# Redesigning a minibinder against a group-specific protein from Exiguobacterium

Target sequence: MKLYIASRFDHTLTVRWLRDELRLRGHDLTYDWTMNDRAEDPEALRNIGLSEFEAVQQADAFVLVLPAGKSSHVELGVALATNRPIYLCMPDATYFTGPLASTFYHIGRTTPCFGTKEEWLTQIIADRSPEEQLTS

Starting binder: QSLGSLISPADRARLEELAKKILPRPSKVPDADLETFVNLYKKYEKYITPEEFPEIAKAGAFMFENR

All structures and binding changes here come from a computational model that assesses predicted interfaces, and none is measured.

## Arg67 to Gln

With Arg67 to Gln, is predicted binding tightened or loosened? Loosened, by the look of it. At the binder's tail, Arg67 forms salt bridges with the target's Glu52 and Glu75, lies against Arg8, Phe9 and Trp33, and hydrogen-bonds to the backbone at Ser7, Gly69, Ser71 and Ser72. Shorter, neutral glutamine only grazes this pocket, which probably needs both reach and positive charge. Arg67 stays.

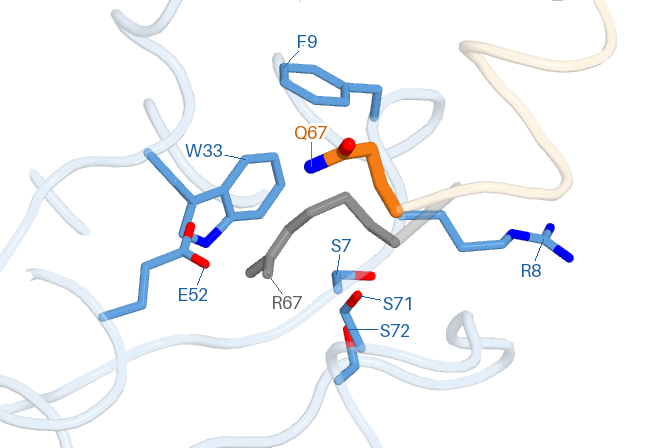
Arg67 to Gln near Phe9, Trp33 and Glu52, with the old side chain in gray, the new one in orange and target residues in blue. Each close-up shows one of several predicted models, with close polar atoms joined by dashes; the discussion ignores those that don't recur across predictions.

## Leu34 to Asn

Is the Leu34 to Asn variant predicted to bind more strongly or more weakly? More weakly. Leu34, in the binder's second helix, rests against the target's Leu13. With asparagine, the model cannot place the binder confidently. A polar amide is presumably a poor partner for that greasy side chain, and leucine is kept.

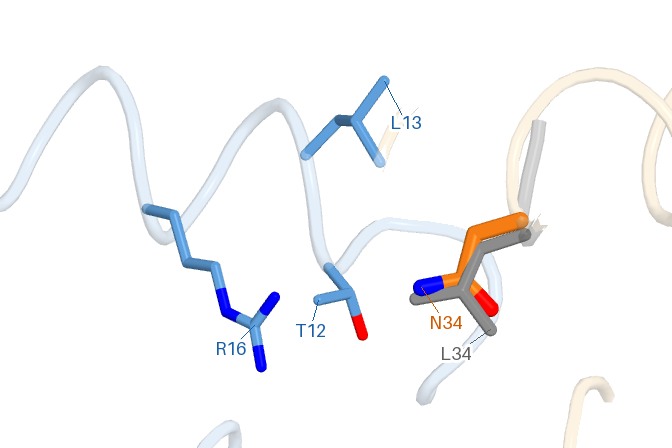
Leu34 to Asn beside the target's Thr12, Leu13 and Arg16.

## Val38 to Tyr

What does Val38 to Tyr do to the binder's computed affinity? Affinity falls sharply. One helical turn along from Leu34, Val38 sits against the target's Asp10. The tyrosine variant has no reliable predicted arrangement, perhaps because a large ring cannot fit where compact valine does. Val38 remains.

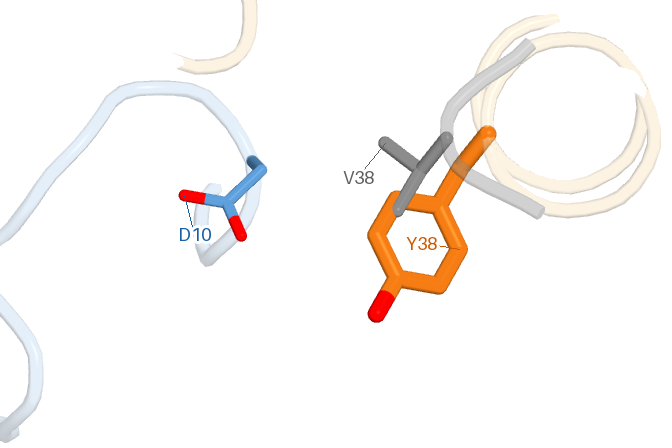
Val38 to Tyr beside the target's Asp10.

## Leu23 to Pro

How does Leu23 to Pro alter the modelled interaction? It diminishes it. Leu23, in the binder's first helix, touches the target's Arg38 and hydrogen-bonds to it through the backbone. Proline hardly reaches Arg38, and the binder's Glu35 also loses contact with the target's Leu13. Proline often distorts helices, which could explain the more distant change. The substitution is dropped.

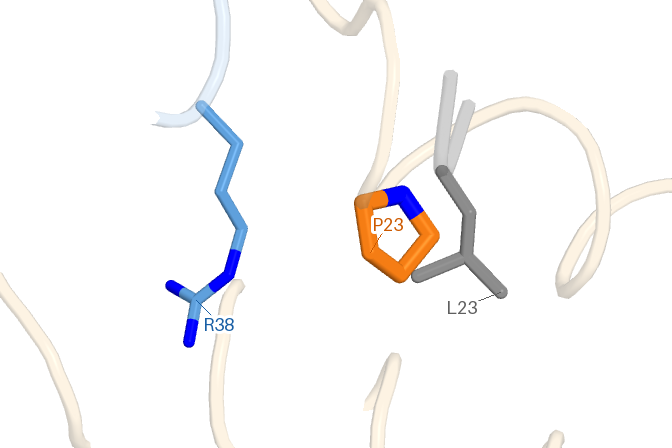
Leu23 to Pro beside the target's Arg38.

## Phe62 to Leu

Should Phe62 to Leu go into an affinity-maturation round? No; it is predicted to undermine binding severely. From the binder's third helix, Phe62 contacts the target's Phe9 and Arg38, both good partners for an aromatic face. Leucine is hydrophobic but has no flat ring, and the model finds no convincing complex. Shape seems to matter here, so Phe62 stays.

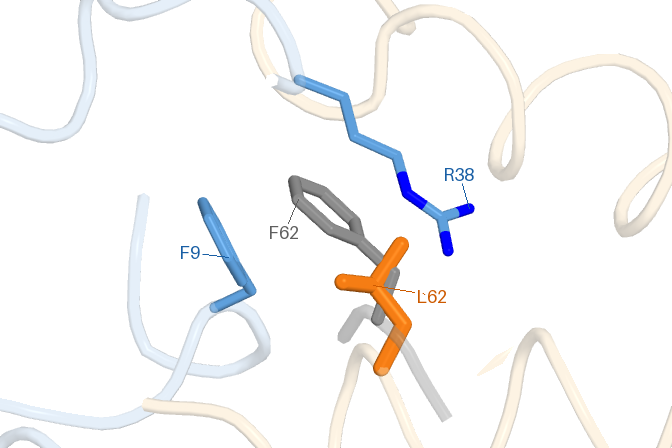
Phe62 to Leu with the target's Phe9 and Arg38.

## Phe62 to Met

Suppose Phe62 becomes Met. Is binding predicted to drop? Yes, though less steeply than with leucine. The binder's placement is again uncertain, so the new contacts are unknown. Flexible methionine may partly imitate the ring's fit against the target's Phe9 and Arg38, but the working design keeps phenylalanine.

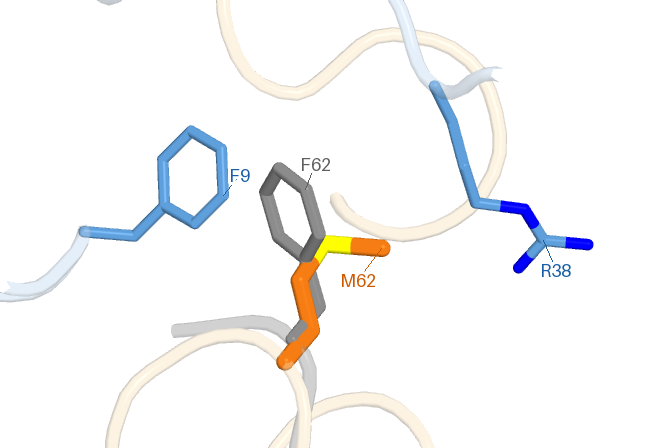
Phe62 to Met with the target's Phe9 and Arg38.

## Asn66 to Tyr

Does Asn66 to Tyr tighten or loosen the predicted binding? It appears to tighten it. Asn66, in the binder's tail, offers only a backbone hydrogen bond to the target's Ser71. Tyrosine instead lies against Phe9 and Arg38 and hydrogen-bonds to the backbone of Ala39, while neighboring Arg67 gains a backbone bond to the target's Lys70. The binder's Leu23 and Leu34 lose their contacts, but covering more of Phe9 plausibly helps offset that. Tyr66 joins the working design.

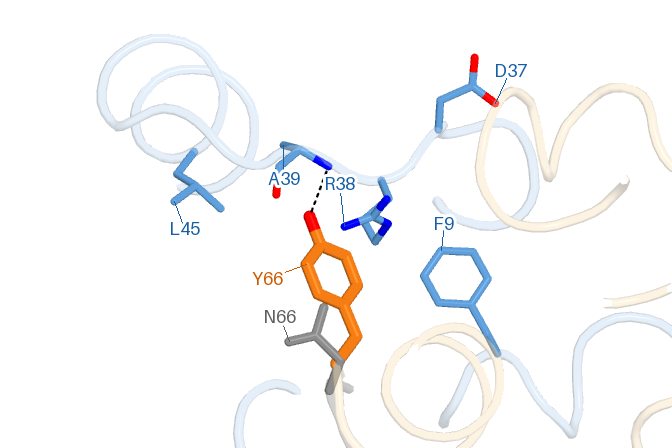
Asn66 to Tyr among the target's Phe9, Arg38, Ala39 and Leu45.

## Phe62 to Asp

Stronger or weaker: which describes the predicted binding of the Phe62 to Asp variant? Much weaker. Aspartate might seem a match for the target's positive Arg38, but it puts a small, charged group where a ring met Phe9. No trustworthy complex emerges. Losing the aromatic surface is again the likely problem, and Phe62 is retained.

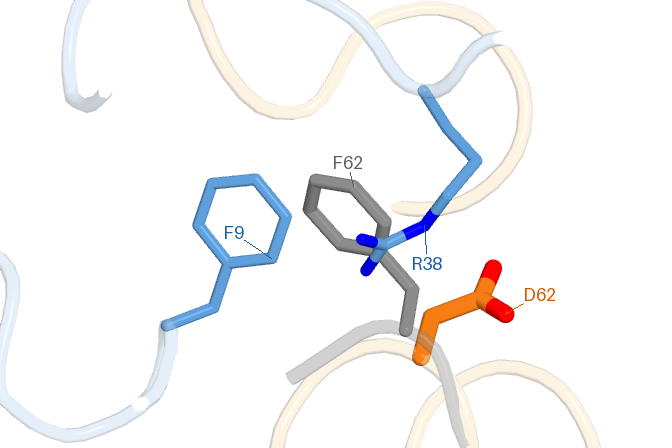
Phe62 to Asp with the target's Phe9 and Arg38.

## Arg25 to His

What effect does Arg25 to His have on computed affinity? None that is discernible. In the loop after the binder's first helix, Arg25 forms a salt bridge with the target's Asp37. Histidine replaces it with a hydrogen bond to the same residue, suggesting that a polar partner is enough. With nothing gained, Arg25 stays.

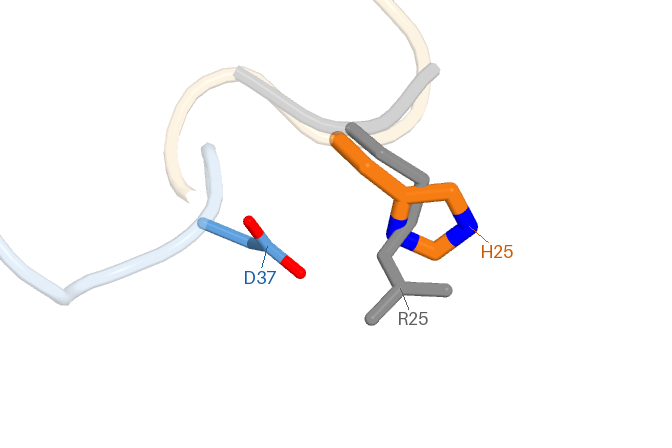
Arg25 to His beside the target's Asp37.

## Pro26 to Arg

How does the modelled interaction respond to Pro26 to Arg? It is diminished. Pro26, in the same binder loop, leans on the target's Asp37. Arginine reaches Phe9 and makes hydrogen bonds with Thr12, Thr34, Asn36 and Asp37, but brings its charge close to the target's Arg16. The binder's Lys42 also ends up near the target's Arg8, and its Lys58 loses a salt bridge with the target's Glu40. These electrostatic costs may outweigh the new bonds, and the variant is set aside.

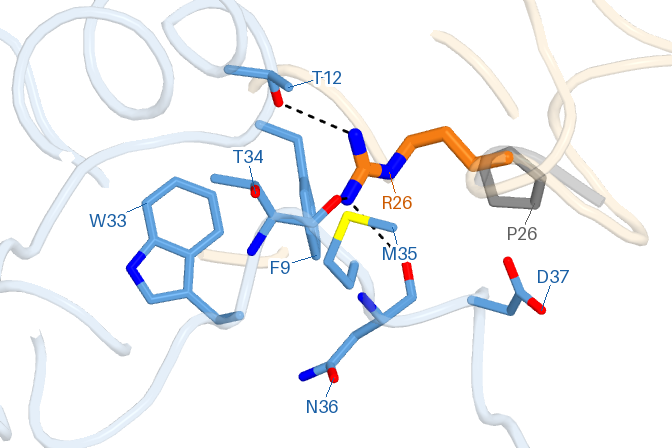
Pro26 to Arg near the target's Phe9, Thr12, Thr34, Asn36 and Asp37.

## Ser27 to Tyr

Does Ser27 to Tyr deserve a place in affinity maturation? No; it is expected to hurt binding. The binder's Ser27 hydrogen-bonds to the target's Asp37 through both side chain and backbone. Tyrosine spreads across Phe9, Trp33, Thr34 and Asn36 to Arg38, yet gives up those bonds. The binder's Arg25 and Lys58 lose their salt bridges too. The bulky ring seems to reposition the loop, trading well-matched polar pairs for broader contact. Ser27 is kept.

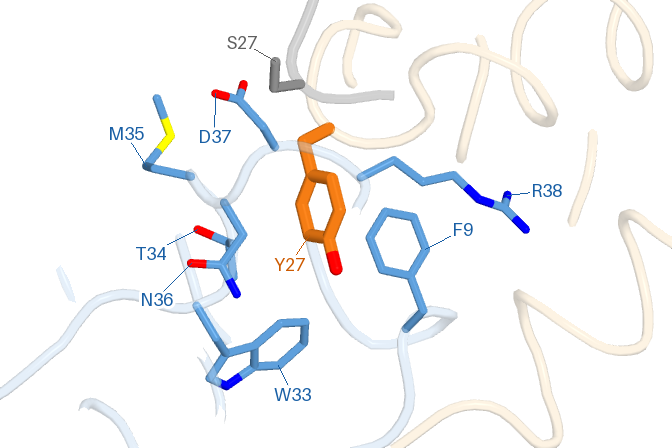
Ser27 to Tyr near the target's Phe9, Trp33, Met35, Asp37 and Arg38.

## Val38 to His

Assume Val38 is changed to His. Is binding predicted to drop? Yes, and by a lot. Histidine could in principle hydrogen-bond to the target's Asp10, but as with tyrosine, the model cannot settle on a placement for the binder. Both results suggest that this spot is too tight for a ring, so valine stays.

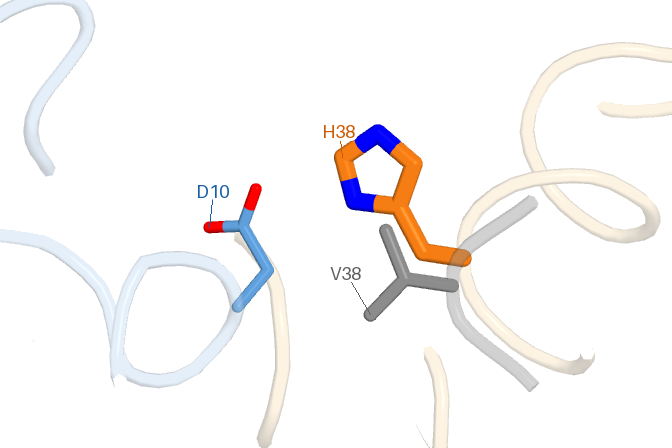
Val38 to His beside the target's Asp10.

## Arg67 to Lys

With Arg67 to Lys, does the modelled complex tighten or loosen? It looks looser. Lysine preserves the salt bridge with the target's Glu75 and the contacts with Phe9 and Trp33. It loses the bridge to Glu52 and the hydrogen bonds to the backbone of Ser7 and Lys70. Charge alone appears insufficient: arginine's broad guanidinium group can engage more partners at once than lysine's amine. Arg67 remains.

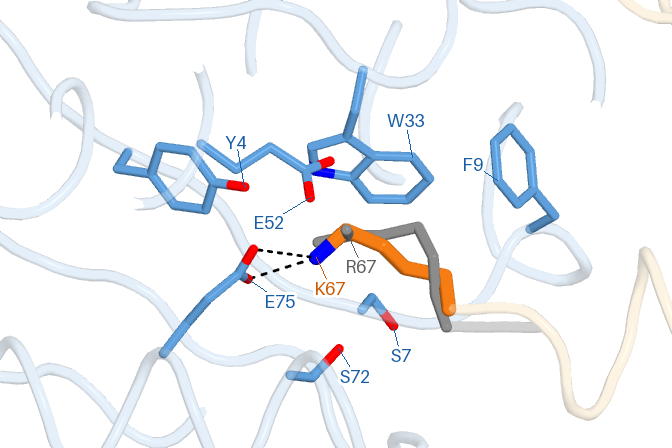
Arg67 to Lys among the target's Ser7, Phe9, Trp33, Glu52 and Glu75.

## Tyr66 to His

Would you expect stronger or weaker binding from Tyr66 to His? The prediction is weaker. Histidine merely brushes the target's Phe9, Lys70 and Ser71, giving up tyrosine's contact with Arg38 and its bond to Ala39. Backbone hydrogen bonds appear elsewhere without making up the difference. This more polar ring probably sits less well against Phe9, and Tyr66 is kept.

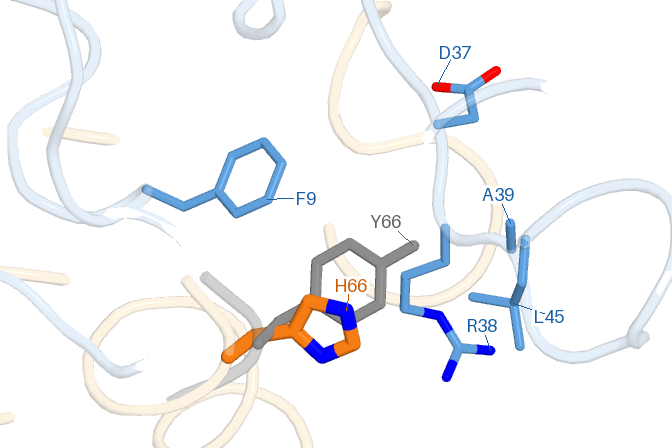
Tyr66 to His near the target's Phe9, Arg38, Ala39 and Leu45.

## Asp31 to Glu

How does Asp31 to Glu affect predicted affinity? Affinity increases. In the binder's second helix, both residues touch the target's Leu13 and form a salt bridge with Arg16, so the contacts alone do not explain the gain. Glutamate's extra methylene may ease the reach, and it generally suits helices better than aspartate. Glu31 enters the working design alongside Tyr66.

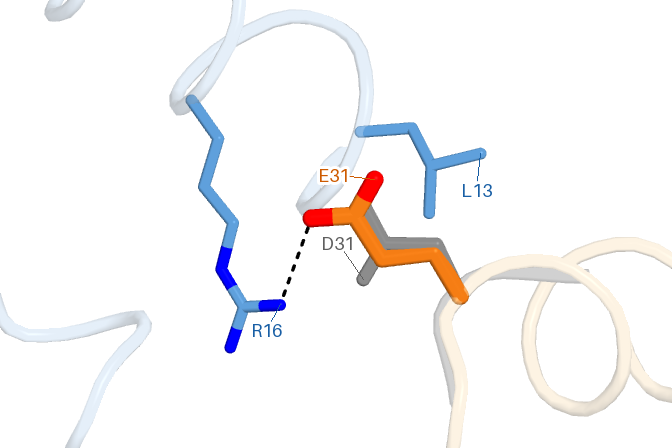
Asp31 to Glu with the target's Leu13 and Arg16.

## Pro26 to Phe

What does Pro26 to Phe do to the modelled interaction? It enhances it. Where proline only leans on the target's Asp37, phenylalanine settles against Phe9 and Thr12 and bonds to Asp37 through its backbone. The binder's Tyr66 also gains contact with the target's Leu45, and Arg67 adds a backbone bond to Gly69. Arginine reached Phe9 from here too, but the ring does so without bringing a charge near Arg16, a likely advantage. Phe26 is carried forward.

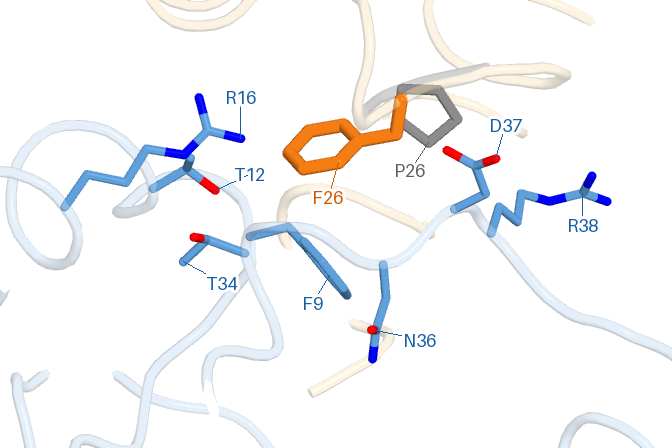
Pro26 to Phe near the target's Phe9, Thr12, Arg16 and Asp37.

## Tyr66 to Thr

Should Tyr66 to Thr be included in affinity maturation? It is optional; predicted binding is about unchanged. In the current working design, Tyr66 touches the target's Phe9 and Leu45 and makes a backbone hydrogen bond to Ser71. Threonine keeps only the Phe9 contact, and the binder's Arg67 loses its bond to the target's Lys70. That points to Phe9 as the partner that matters, with no ring required. Tyr66 stays.

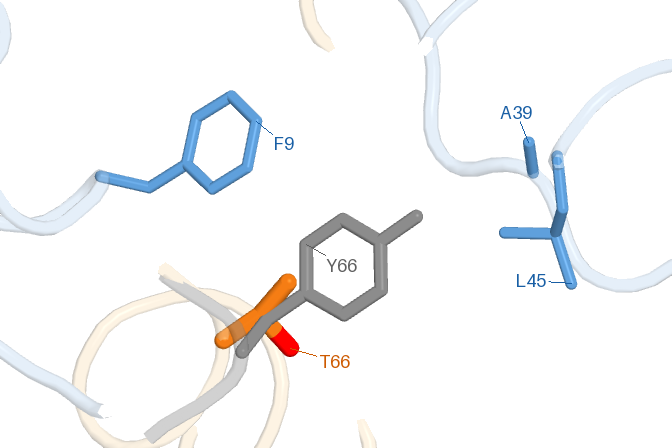
Tyr66 to Thr near the target's Phe9, Ala39 and Leu45.

## Tyr66 to Phe

Say Tyr66 is replaced by Phe. Is binding predicted to drop? No, it is predicted to stay level. Phenylalanine reproduces the contacts with the target's Phe9 and Leu45 and the backbone bond to Ser71. Tyrosine's hydroxyl seems dispensable at this stage, and the working design is unchanged.

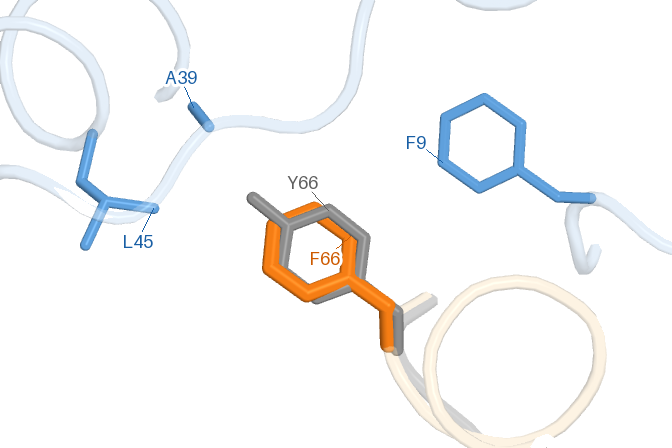
Tyr66 to Phe near the target's Phe9, Ala39 and Leu45.

## What this target wants from a binder

The best design combines Pro26 to Phe, Asp31 to Glu and Asn66 to Tyr. Its interface is modelled with confidence, and it is predicted to bind far better than the starting binder.

Final binder: QSLGSLISPADRARLEELAKKILPRFSKVPEADLETFVNLYKKYEKYITPEEFPEIAKAGAFMFEYR

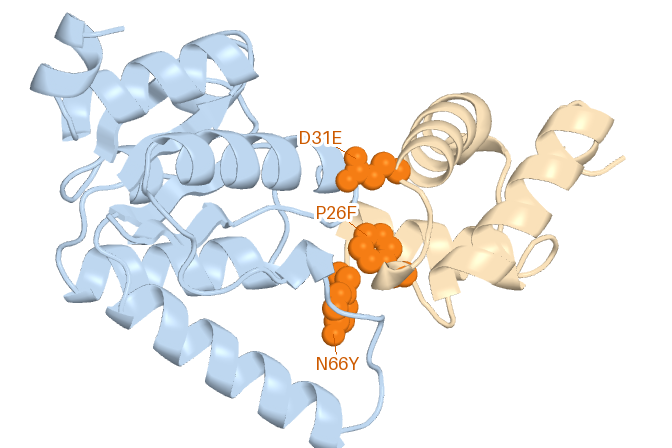
The final complex, with the target in pale blue, the binder in pale orange and the side chains that differ from the start as orange spheres.

The predictions favor arginine at binder position 67, where it pairs with the target's Glu52 and Glu75 and bonds to the surrounding backbone. They also favor surrounding the target's Phe9 with uncharged side chains: phenylalanine at binder positions 26 and 62, and tyrosine, phenylalanine or threonine at 66. The binder's Met63 also touches Phe9, but was never varied.

Along the binder's second helix, the model prefers glutamate at 31 facing the target's Arg16, leucine at 34 against Leu13, and compact valine at 38 against Asp10. The target's Asp37 is well served by a small serine at 27 and either arginine or histidine at 25.

The predictions argue against rings at 27 or 38, proline at 23, a positive charge at 26, asparagine at 34, asparagine or histidine at 66, and giving up Phe62 or Arg67. Extra contacts bring no predicted benefit here when they put like charges together or displace good polar pairs.